Biochemist: The target is a DUF3010 domain-containing protein from Gammaproteobacteria: MKICAVELRSNEAVICLLTKSNGLFDLPECRAQKFIMQDSMDNEQMRNFQQTFKKLLDDYQIDRVVIRTRETRGKFAGSAIGFKLEAAIQLIDGVEVDFITSQEIKQKLKRNPLAIEFRATGLRQFQEAAFMTGYAYLGK

The starting binder is a nanobody, numbered sequentially along its chain: QVQLVESGGGLVQAEGSLRLSCLVSGDVGSIYEIGWYRQAPGKQREFVARIINGVLLEYADSVRGRFTISKDNSKKTLYLQMGSLQPEDTAVYYCRLEDGRVYWGQGTQVTVSS

The two are predicted to dock like this:
Amino acid sequence: MKICAVELRSNEAVICLLTKSNGLFDLPECRAQKFIMQDSMDNEQMRNFQQTFKKLLDDYQIDRVVIRTRETRGKFAGSAIGFKLEAAIQLIDGVEVDFITSQEIKQKLKRNPLAIEFRATGLRQFQEAAFMTGYAYLGK
Amino acid sequence: QVQLVESGGGLVQAEGSLRLSCLVSGDVGSIYEIGWYRQAPGKQREFVARIINGVLLEYADSVRGRFTISKDNSKKTLYLQMGSLQPEDTAVYYCRLEDGRVYWGQGTQVTVSS
């Protein structure tokens, strides 16, 4: 199974591609690291985001998008721009989107800790949360 | 009619930093790609970093973690912030833009001494 794990933060969608096959995790070579939304009130920029996201999923033959959830209300609610990007991803035709909570991620990581240091992955530090989201999702 | 003008190159010591700029002028269509490529002496021009469709940031593995691409639409300027520079980063750096046609800048020299 090949997934695109997503962390939505501020005006960004940070991504990490992961595969798991025969119990072995792998990071496909990918130049893409994050999407940035400069003006979510601009319809063309929102369309470009959705279309570019879909093309990335198609090009890498992604089976599923996995998004870390954020609170919708209260003091710790996610950004409005982030929820607009989340909705744009959910509305992509032919794409399966699953959600996983921070608590589920924490619990899964306790059961199946990462066997290597994160820095050994070669990913950018800002991608760590997206990586851990996908790692937890693919784990038992 | 599209012109790309790079600036900000120079000589810097290893572990140093530089910021490259690319000023975009002329009547640009819908931009598919705007980015940075580089060519070291005797080597082929290689990808460094780019922005796809104004939203997606991509980097070559060799610069991951050290370089950051950004743009300022109000100034029509693309930037490349280069940190932790090594002698292997020595090259002519080119700005590239694709809006249905491909445009290249004239390049700016970056030299990293040991």

Structural biologist: The structures and binding effects here, however plausible, are computed rather than measured.

Biochemist: Trial 1 changes the binder's CDR2 with Arg50→Gly, Asn53→Asp and Tyr59→Arg. What do the original residues touch, and what happens?

Structural biologist: Arg50 sits near target Arg31, a like charge, and Asn53 hydrogen-bonds to target Thr52. Tyr59 shares a backbone hydrogen bond with target Arg31 and rests against target Gln33. The changes are predicted to impair binding severely. No reliable pose emerges, so the cause is unclear, and the starting design remains the parent.

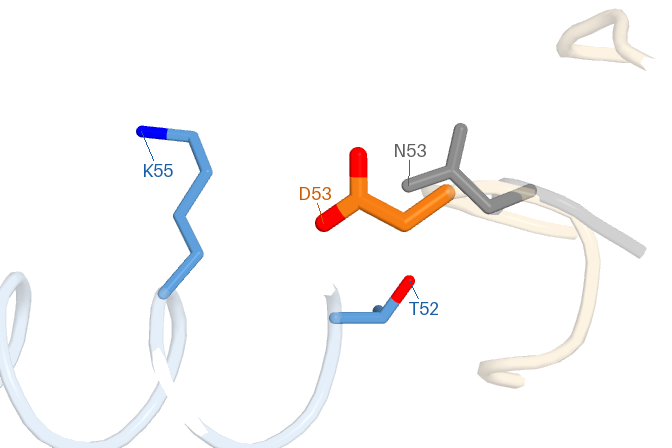
Asn53→Asp overlaid on the parent's pose near target Thr52 and Lys55, with the old side chain gray, the new one orange and target residues blue. In every panel, a dashed line is a polar contact in that particular model; the text counts only contacts that most of the models share.

Biochemist: What about Gly54→Pro, Val55→Leu and Leu56→Pro in trial 2?

Structural biologist: Gly54 grazes target Ile36. Val55 bonds to that residue's backbone and nestles against target Phe35, Phe49 and Thr52, while binder Leu56 contacts target Ala32, Phe35, Thr52 and Leu56. This set is expected to hurt badly, and gives no convincing complex. Proline restricts the backbone and lacks an amide hydrogen, so it may distort the segment that pairs with the target's strand.

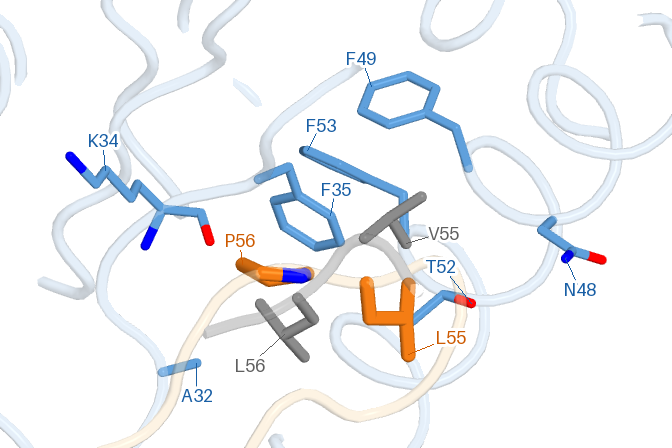
Val55→Leu and Leu56→Pro overlaid on the parent's pose near target Phe35, Phe49 and Thr52.

Biochemist: Trial 3 combines Arg50→Ile, Leu56→Arg and Leu57→Val. Where does Leu57 fit?

Structural biologist: Its backbone pairs with target Gln33 and Lys34, and its side chain lies against target Lys34 and Ile36. The combination is predicted to impair binding greatly. Its placement is uncertain, but a charge on the largely nonpolar patch under binder Leu56 could be costly.

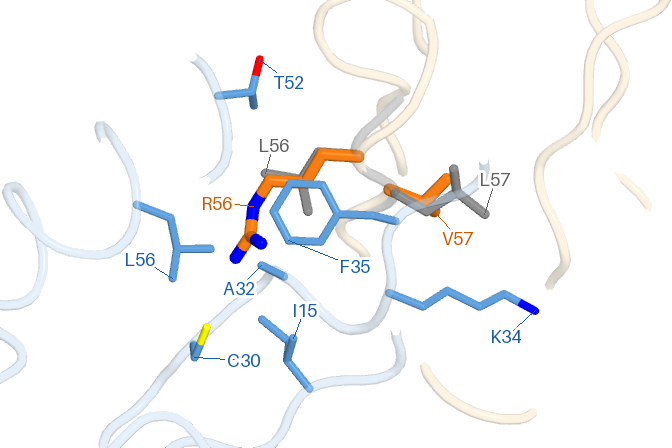
Leu56→Arg and Leu57→Val overlaid on the parent's pose near target Ala32, Lys34 and Phe35.

Biochemist: And trial 4, with Gly54→Tyr, Leu56→Ser and Leu57→Tyr?

Structural biologist: These replace the glycine beside target Ile36 and the leucines covering target Phe35 and Ile36. They are expected to hurt a great deal, leaving no dependable pose. Small, polar serine may give up hydrophobic contact, though its effect isn't isolated.

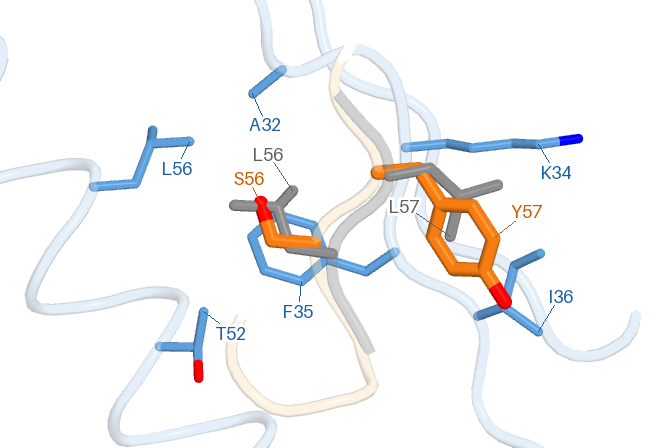
Leu56→Ser and Leu57→Tyr overlaid on the parent's pose near target Phe35 and Ile36.

Biochemist: Trial 5 is Tyr59→Phe alone, beside target Arg31 and Gln33. Does the hydroxyl matter?

Structural biologist: Removing it is predicted to improve binding, and this design becomes the parent. Phe59 keeps the backbone bond to target Arg31 and the contact with target Gln33, while binder framework Arg64 loses touch with target Arg124. The site may prefer a less polar side chain, but the contacts don't explain the gain.

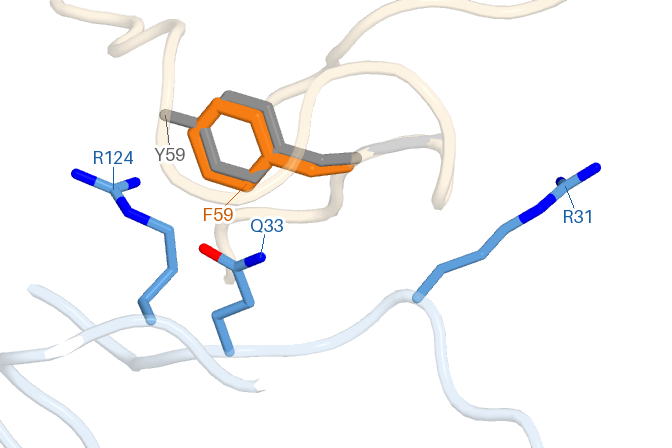
Tyr59→Phe with target Arg31, Gln33 and Arg124.

Biochemist: How does trial 6 fare, with Gly54→Ser, Leu56→Met and Leu57→Tyr?

Structural biologist: The old residues line the target stretch from Ala32 to Ile36. Predicted binding is about the same, so the parent stays. Ser54 still brushes target Ile36, and Met56 keeps leucine's partners, plausibly because it is similarly hydrophobic. Tyr57 retains the backbone pairing and the contact with target Ile36, but no longer leans on target Lys34.

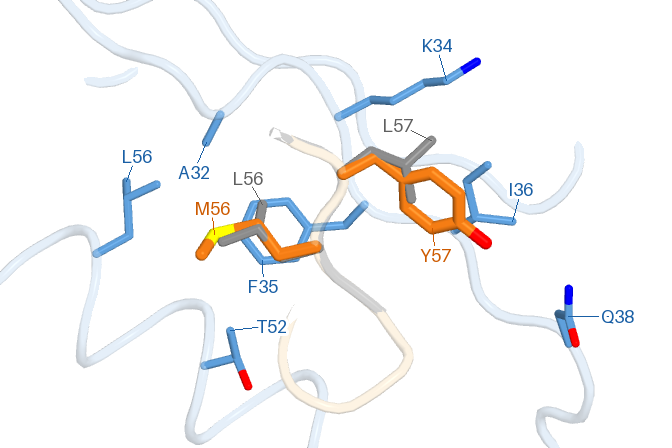
Leu56→Met and Leu57→Tyr with target Lys34, Phe35 and Ile36.

Biochemist: Trial 7 takes Leu57→Tyr by itself, at the position over target Lys34 and Ile36. What follows?

Structural biologist: It is expected to make little difference and isn't kept. Tyr57 again gives up only the packing against target Lys34, and binder Arg64 gains a hydrogen bond to the backbone of target Cys30. Position 57 may tolerate the swap because its hydrogen bonds use the main chain.

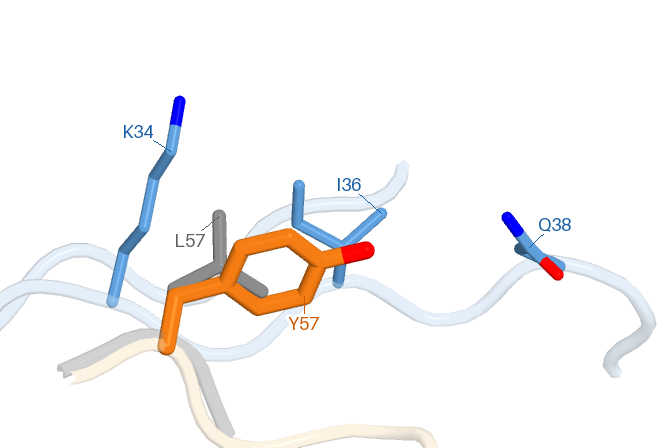
Leu57→Tyr with target Lys34, Ile36 and Gln38.

Biochemist: Trial 8 brings Leu56→Ser, Leu57→Thr and Phe59→Ile. What is the prediction?

Structural biologist: The outgoing residues cover target Phe35, Ile36 and Gln33, respectively. Replacing them is predicted to impair binding sharply, with no trustworthy pose. Two leucines become small polar residues, so lost hydrophobic burial is a reasonable guess.

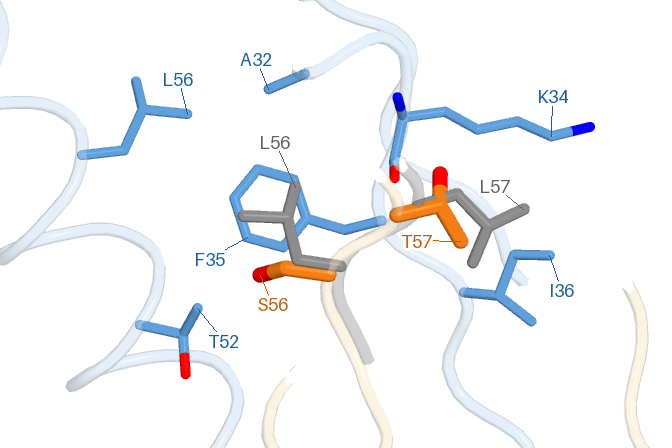
Leu56→Ser and Leu57→Thr overlaid on the parent's pose near target Lys34, Phe35 and Ile36.

Biochemist: What does Leu56→Met do alone, in trial 9?

Structural biologist: The leucine bridges target Ala32 and Phe35 and the target's helical Thr52 and Leu56. Binding is expected to stay roughly level, and the parent is unchanged. Met56 misses target Leu56 here but keeps the rest, suggesting that its flexible, nonpolar chain is an adequate substitute.

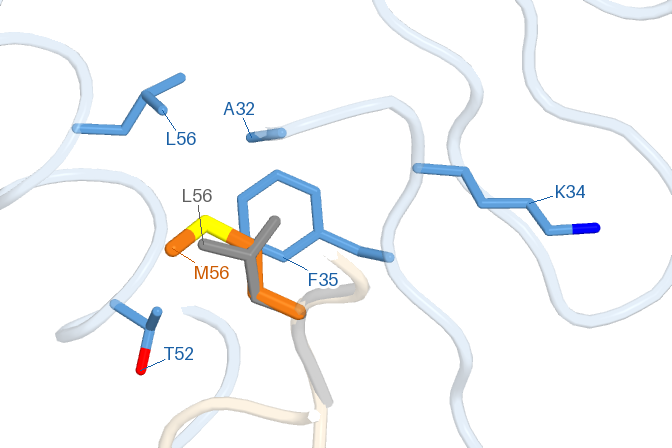
Binder Leu56→Met with target Ala32, Phe35, Thr52 and Leu56.

Biochemist: And Gly54→Gln, Leu57→Ile and Phe59→Tyr in trial 10?

Structural biologist: Gly54 and Leu57 adjoin target Ile36, and Phe59 meets target Arg31 and Gln33. The set is expected to hurt. The backbone bonds survive, Gln54 skims target Ile36 and Asn48, and Ile57 lacks the packing against target Lys34. Restoring Tyr59 undoes trial 5 and may contribute, though the other changes could too.

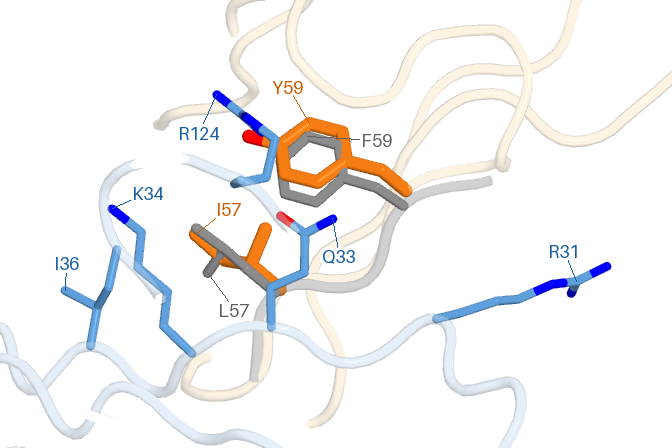
Leu57→Ile and Phe59→Tyr with target Arg31, Gln33, Lys34 and Ile36.

Biochemist: Trial 11 has Val55→Ala, Leu56→Ile and Leu57→Phe. How does that go?

Structural biologist: Together the originals cover target Phe35, Ile36, Phe49 and Thr52. The changes are predicted to impair binding heavily, and no clear pose remains. All three replacements are nonpolar, so shape probably matters: alanine fills less space, isoleucine branches nearer the backbone, and phenylalanine is bulkier.

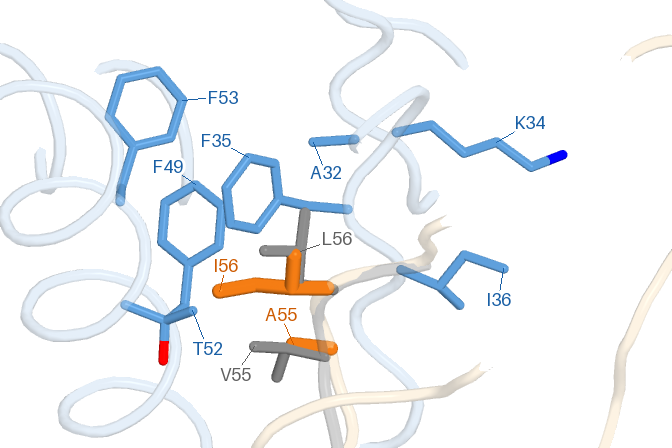
Val55→Ala and Leu56→Ile overlaid on the parent's pose near target Phe35, Phe49 and Thr52.

Biochemist: What of trial 12, with Val55→Leu, Leu56→Met and Phe59→Tyr?

Structural biologist: Val55 and binder Leu56 share target Phe35 and Thr52, while Phe59 lies on target Gln33. This is expected to hurt severely, and the binder can't be placed reliably. Met56 alone is neutral and Tyr59 permits a pose in the starting design, so suspicion falls on Leu55, which may fit valine's niche poorly.

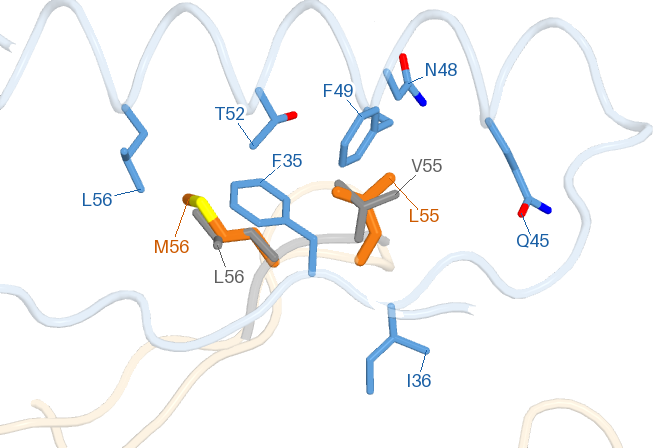
Val55→Leu and Leu56→Met with target Phe35, Phe49 and Thr52.

Biochemist: Trial 13 reverses a charge with Glu58→Lys. What happens?

Structural biologist: Glu58 lies against target Arg31 and Ala32. The reversal is predicted to impair binding greatly. The binder adopts a different pose, with Lys58 touching target Thr121 and hydrogen-bonding to its backbone. Glutamate probably complements the positive charge of target Arg31, which lysine would repel.

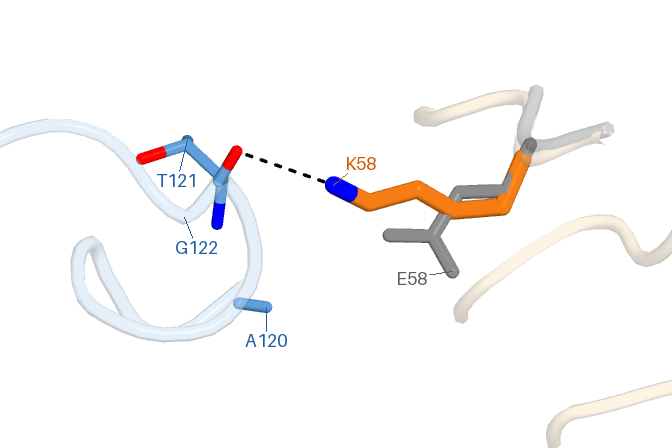
Glu58→Lys near target Ala120, Thr121 and Gly122, with the parent overlaid on the variant's pose.

Biochemist: How about Arg50→Thr, Val55→Lys and Leu57→Ile in trial 14?

Structural biologist: Arg50 neighbors target Arg31, Val55 meets target Phe35 and Phe49, and Leu57 covers target Lys34 and Ile36. These changes are expected to hurt badly and yield no credible pose. Burying lysine's charge against aromatic rings is a plausible cause, though not an isolated one.

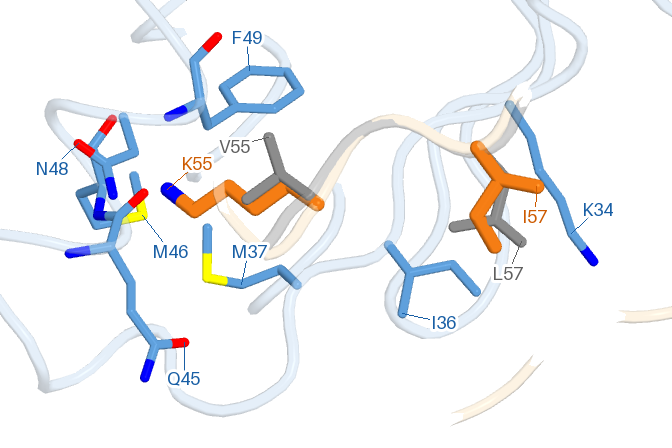
Val55→Lys and Leu57→Ile overlaid on the parent's pose near target Lys34, Ile36 and Phe49.

Biochemist: Trial 15 joins Leu56→Met, Leu57→Tyr and Phe59→Leu. What comes of it?

Structural biologist: The old residues run along the target from Arg31 to Ile36. Together the changes are predicted to improve binding, and all three enter the parent. Met56 and Leu59 keep their predecessors' contacts, while Tyr57 keeps its backbone bonds and its contact with target Ile36. Binder Arg64 regains target Arg124, and binder Lys71 hydrogen-bonds to target Gln38. Met56 and Tyr57 are each neutral alone, so the gain may come from Leu59 or from the combination.

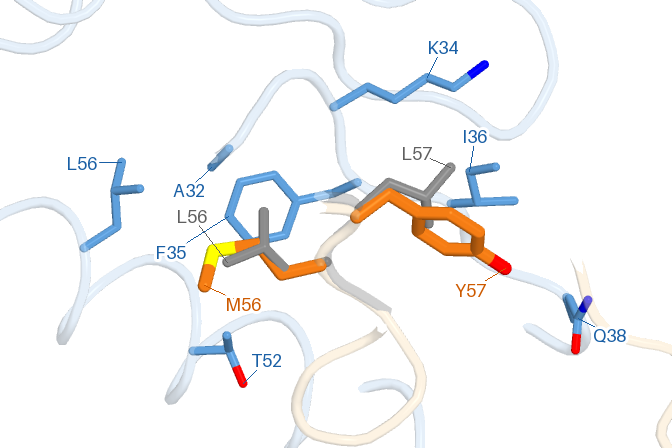
Leu56→Met and Leu57→Tyr with target Phe35, Ile36 and Gln38.

Biochemist: And trial 16, with Val28→Ile, Arg50→Ser and Gly54→Ser?

Structural biologist: Val28, in CDR1, has no persistent target contact; Arg50 is near target Arg31, and Gly54 grazes target Ile36. The set is expected to hurt, so the parent stays. Neither Ile28 nor Ser50 steadily engages the target, and Ser54 keeps glycine's light touch. Binder Ser30 gains a hydrogen bond to target Glu44, but binder Lys71 and Asn73 lose theirs to target Gln38. Any relief of charge repulsion apparently isn't enough here.

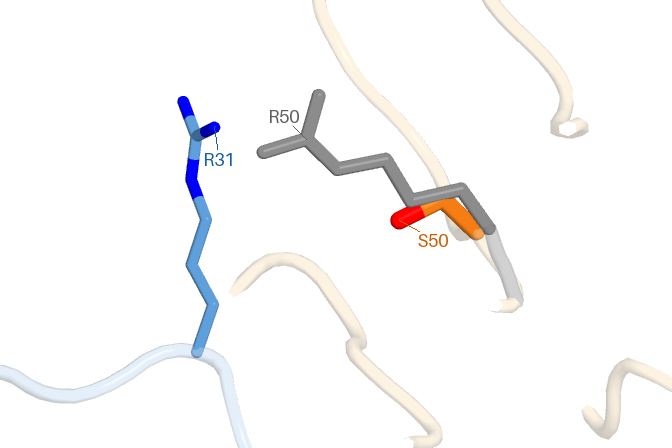
Arg50→Ser with target Arg31.

Biochemist: Trial 17 combines Arg50→Ser, Gly54→Ser and Asp99→Tyr. How does it compare with the parent?

Structural biologist: Arg50 and Gly54 again start beside target Arg31 and Ile36, and Asp99, in CDR3, has no lasting target contact. This combination is expected to help and is carried forward. Ser54 brushes target Ile36, while Ser50 and Tyr99 make no stable contact. The same bonds to target Gln38 disappear, but binder Ile31 now settles against target Glu44 and Asn48. The contrast with trial 16 points to an indirect effect of position 99, position 28 or both, which their own contacts don't explain.

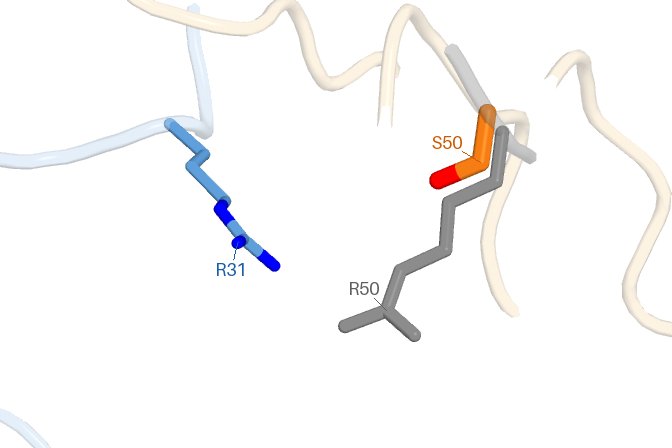
Arg50→Ser beside target Arg31.

Biochemist: Which design comes out best overall?

Structural biologist: The one from trial 17, whose accumulated changes are predicted to improve binding greatly over the start. It carries Arg50→Ser, Gly54→Ser, Leu56→Met, Leu57→Tyr, Tyr59→Leu and Asp99→Tyr: QVQLVESGGGLVQAEGSLRLSCLVSGDVGSIYEIGWYRQAPGKQREFVASIINSVMYELADSVRGRFTISKDNSKKTLYLQMGSLQPEDTAVYYCRLEYGRVYWGQGTQVTVSS

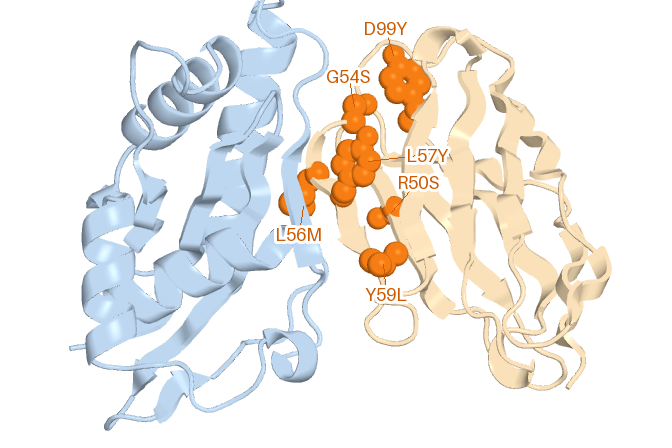
The final complex, with the target pale blue, the binder pale orange and side chains that differ from the start as orange spheres.

Biochemist: So what does this target want from a binder?

Structural biologist: The predictions favor a CDR2 whose backbone at positions 55, 57 and 59 pairs with the target between Arg31 and Ile36. They favor valine at 55 and leucine or methionine at 56, filling the hydrophobic patch between the target's strand and helix. Position 57 accepts leucine or tyrosine, and 58 suits glutamate beside target Arg31. At 59, phenylalanine is preferred to tyrosine, and leucine does well alongside Met56 and Tyr57.

Around that core, binder Ile31 and Asn53 meet the target's helix, framework Phe47 meets target Arg31, and framework Arg64, Phe67 and Thr68 engage target Arg124. The binder's Ser50, Ser54 and Tyr99 have support only as a set.

The clearest thing to avoid is lysine at 58. On the evidence of combined changes, the predictions also disfavor resizing or charging Val55, placing serine, arginine or isoleucine at 56, and putting proline into this stretch of CDR2.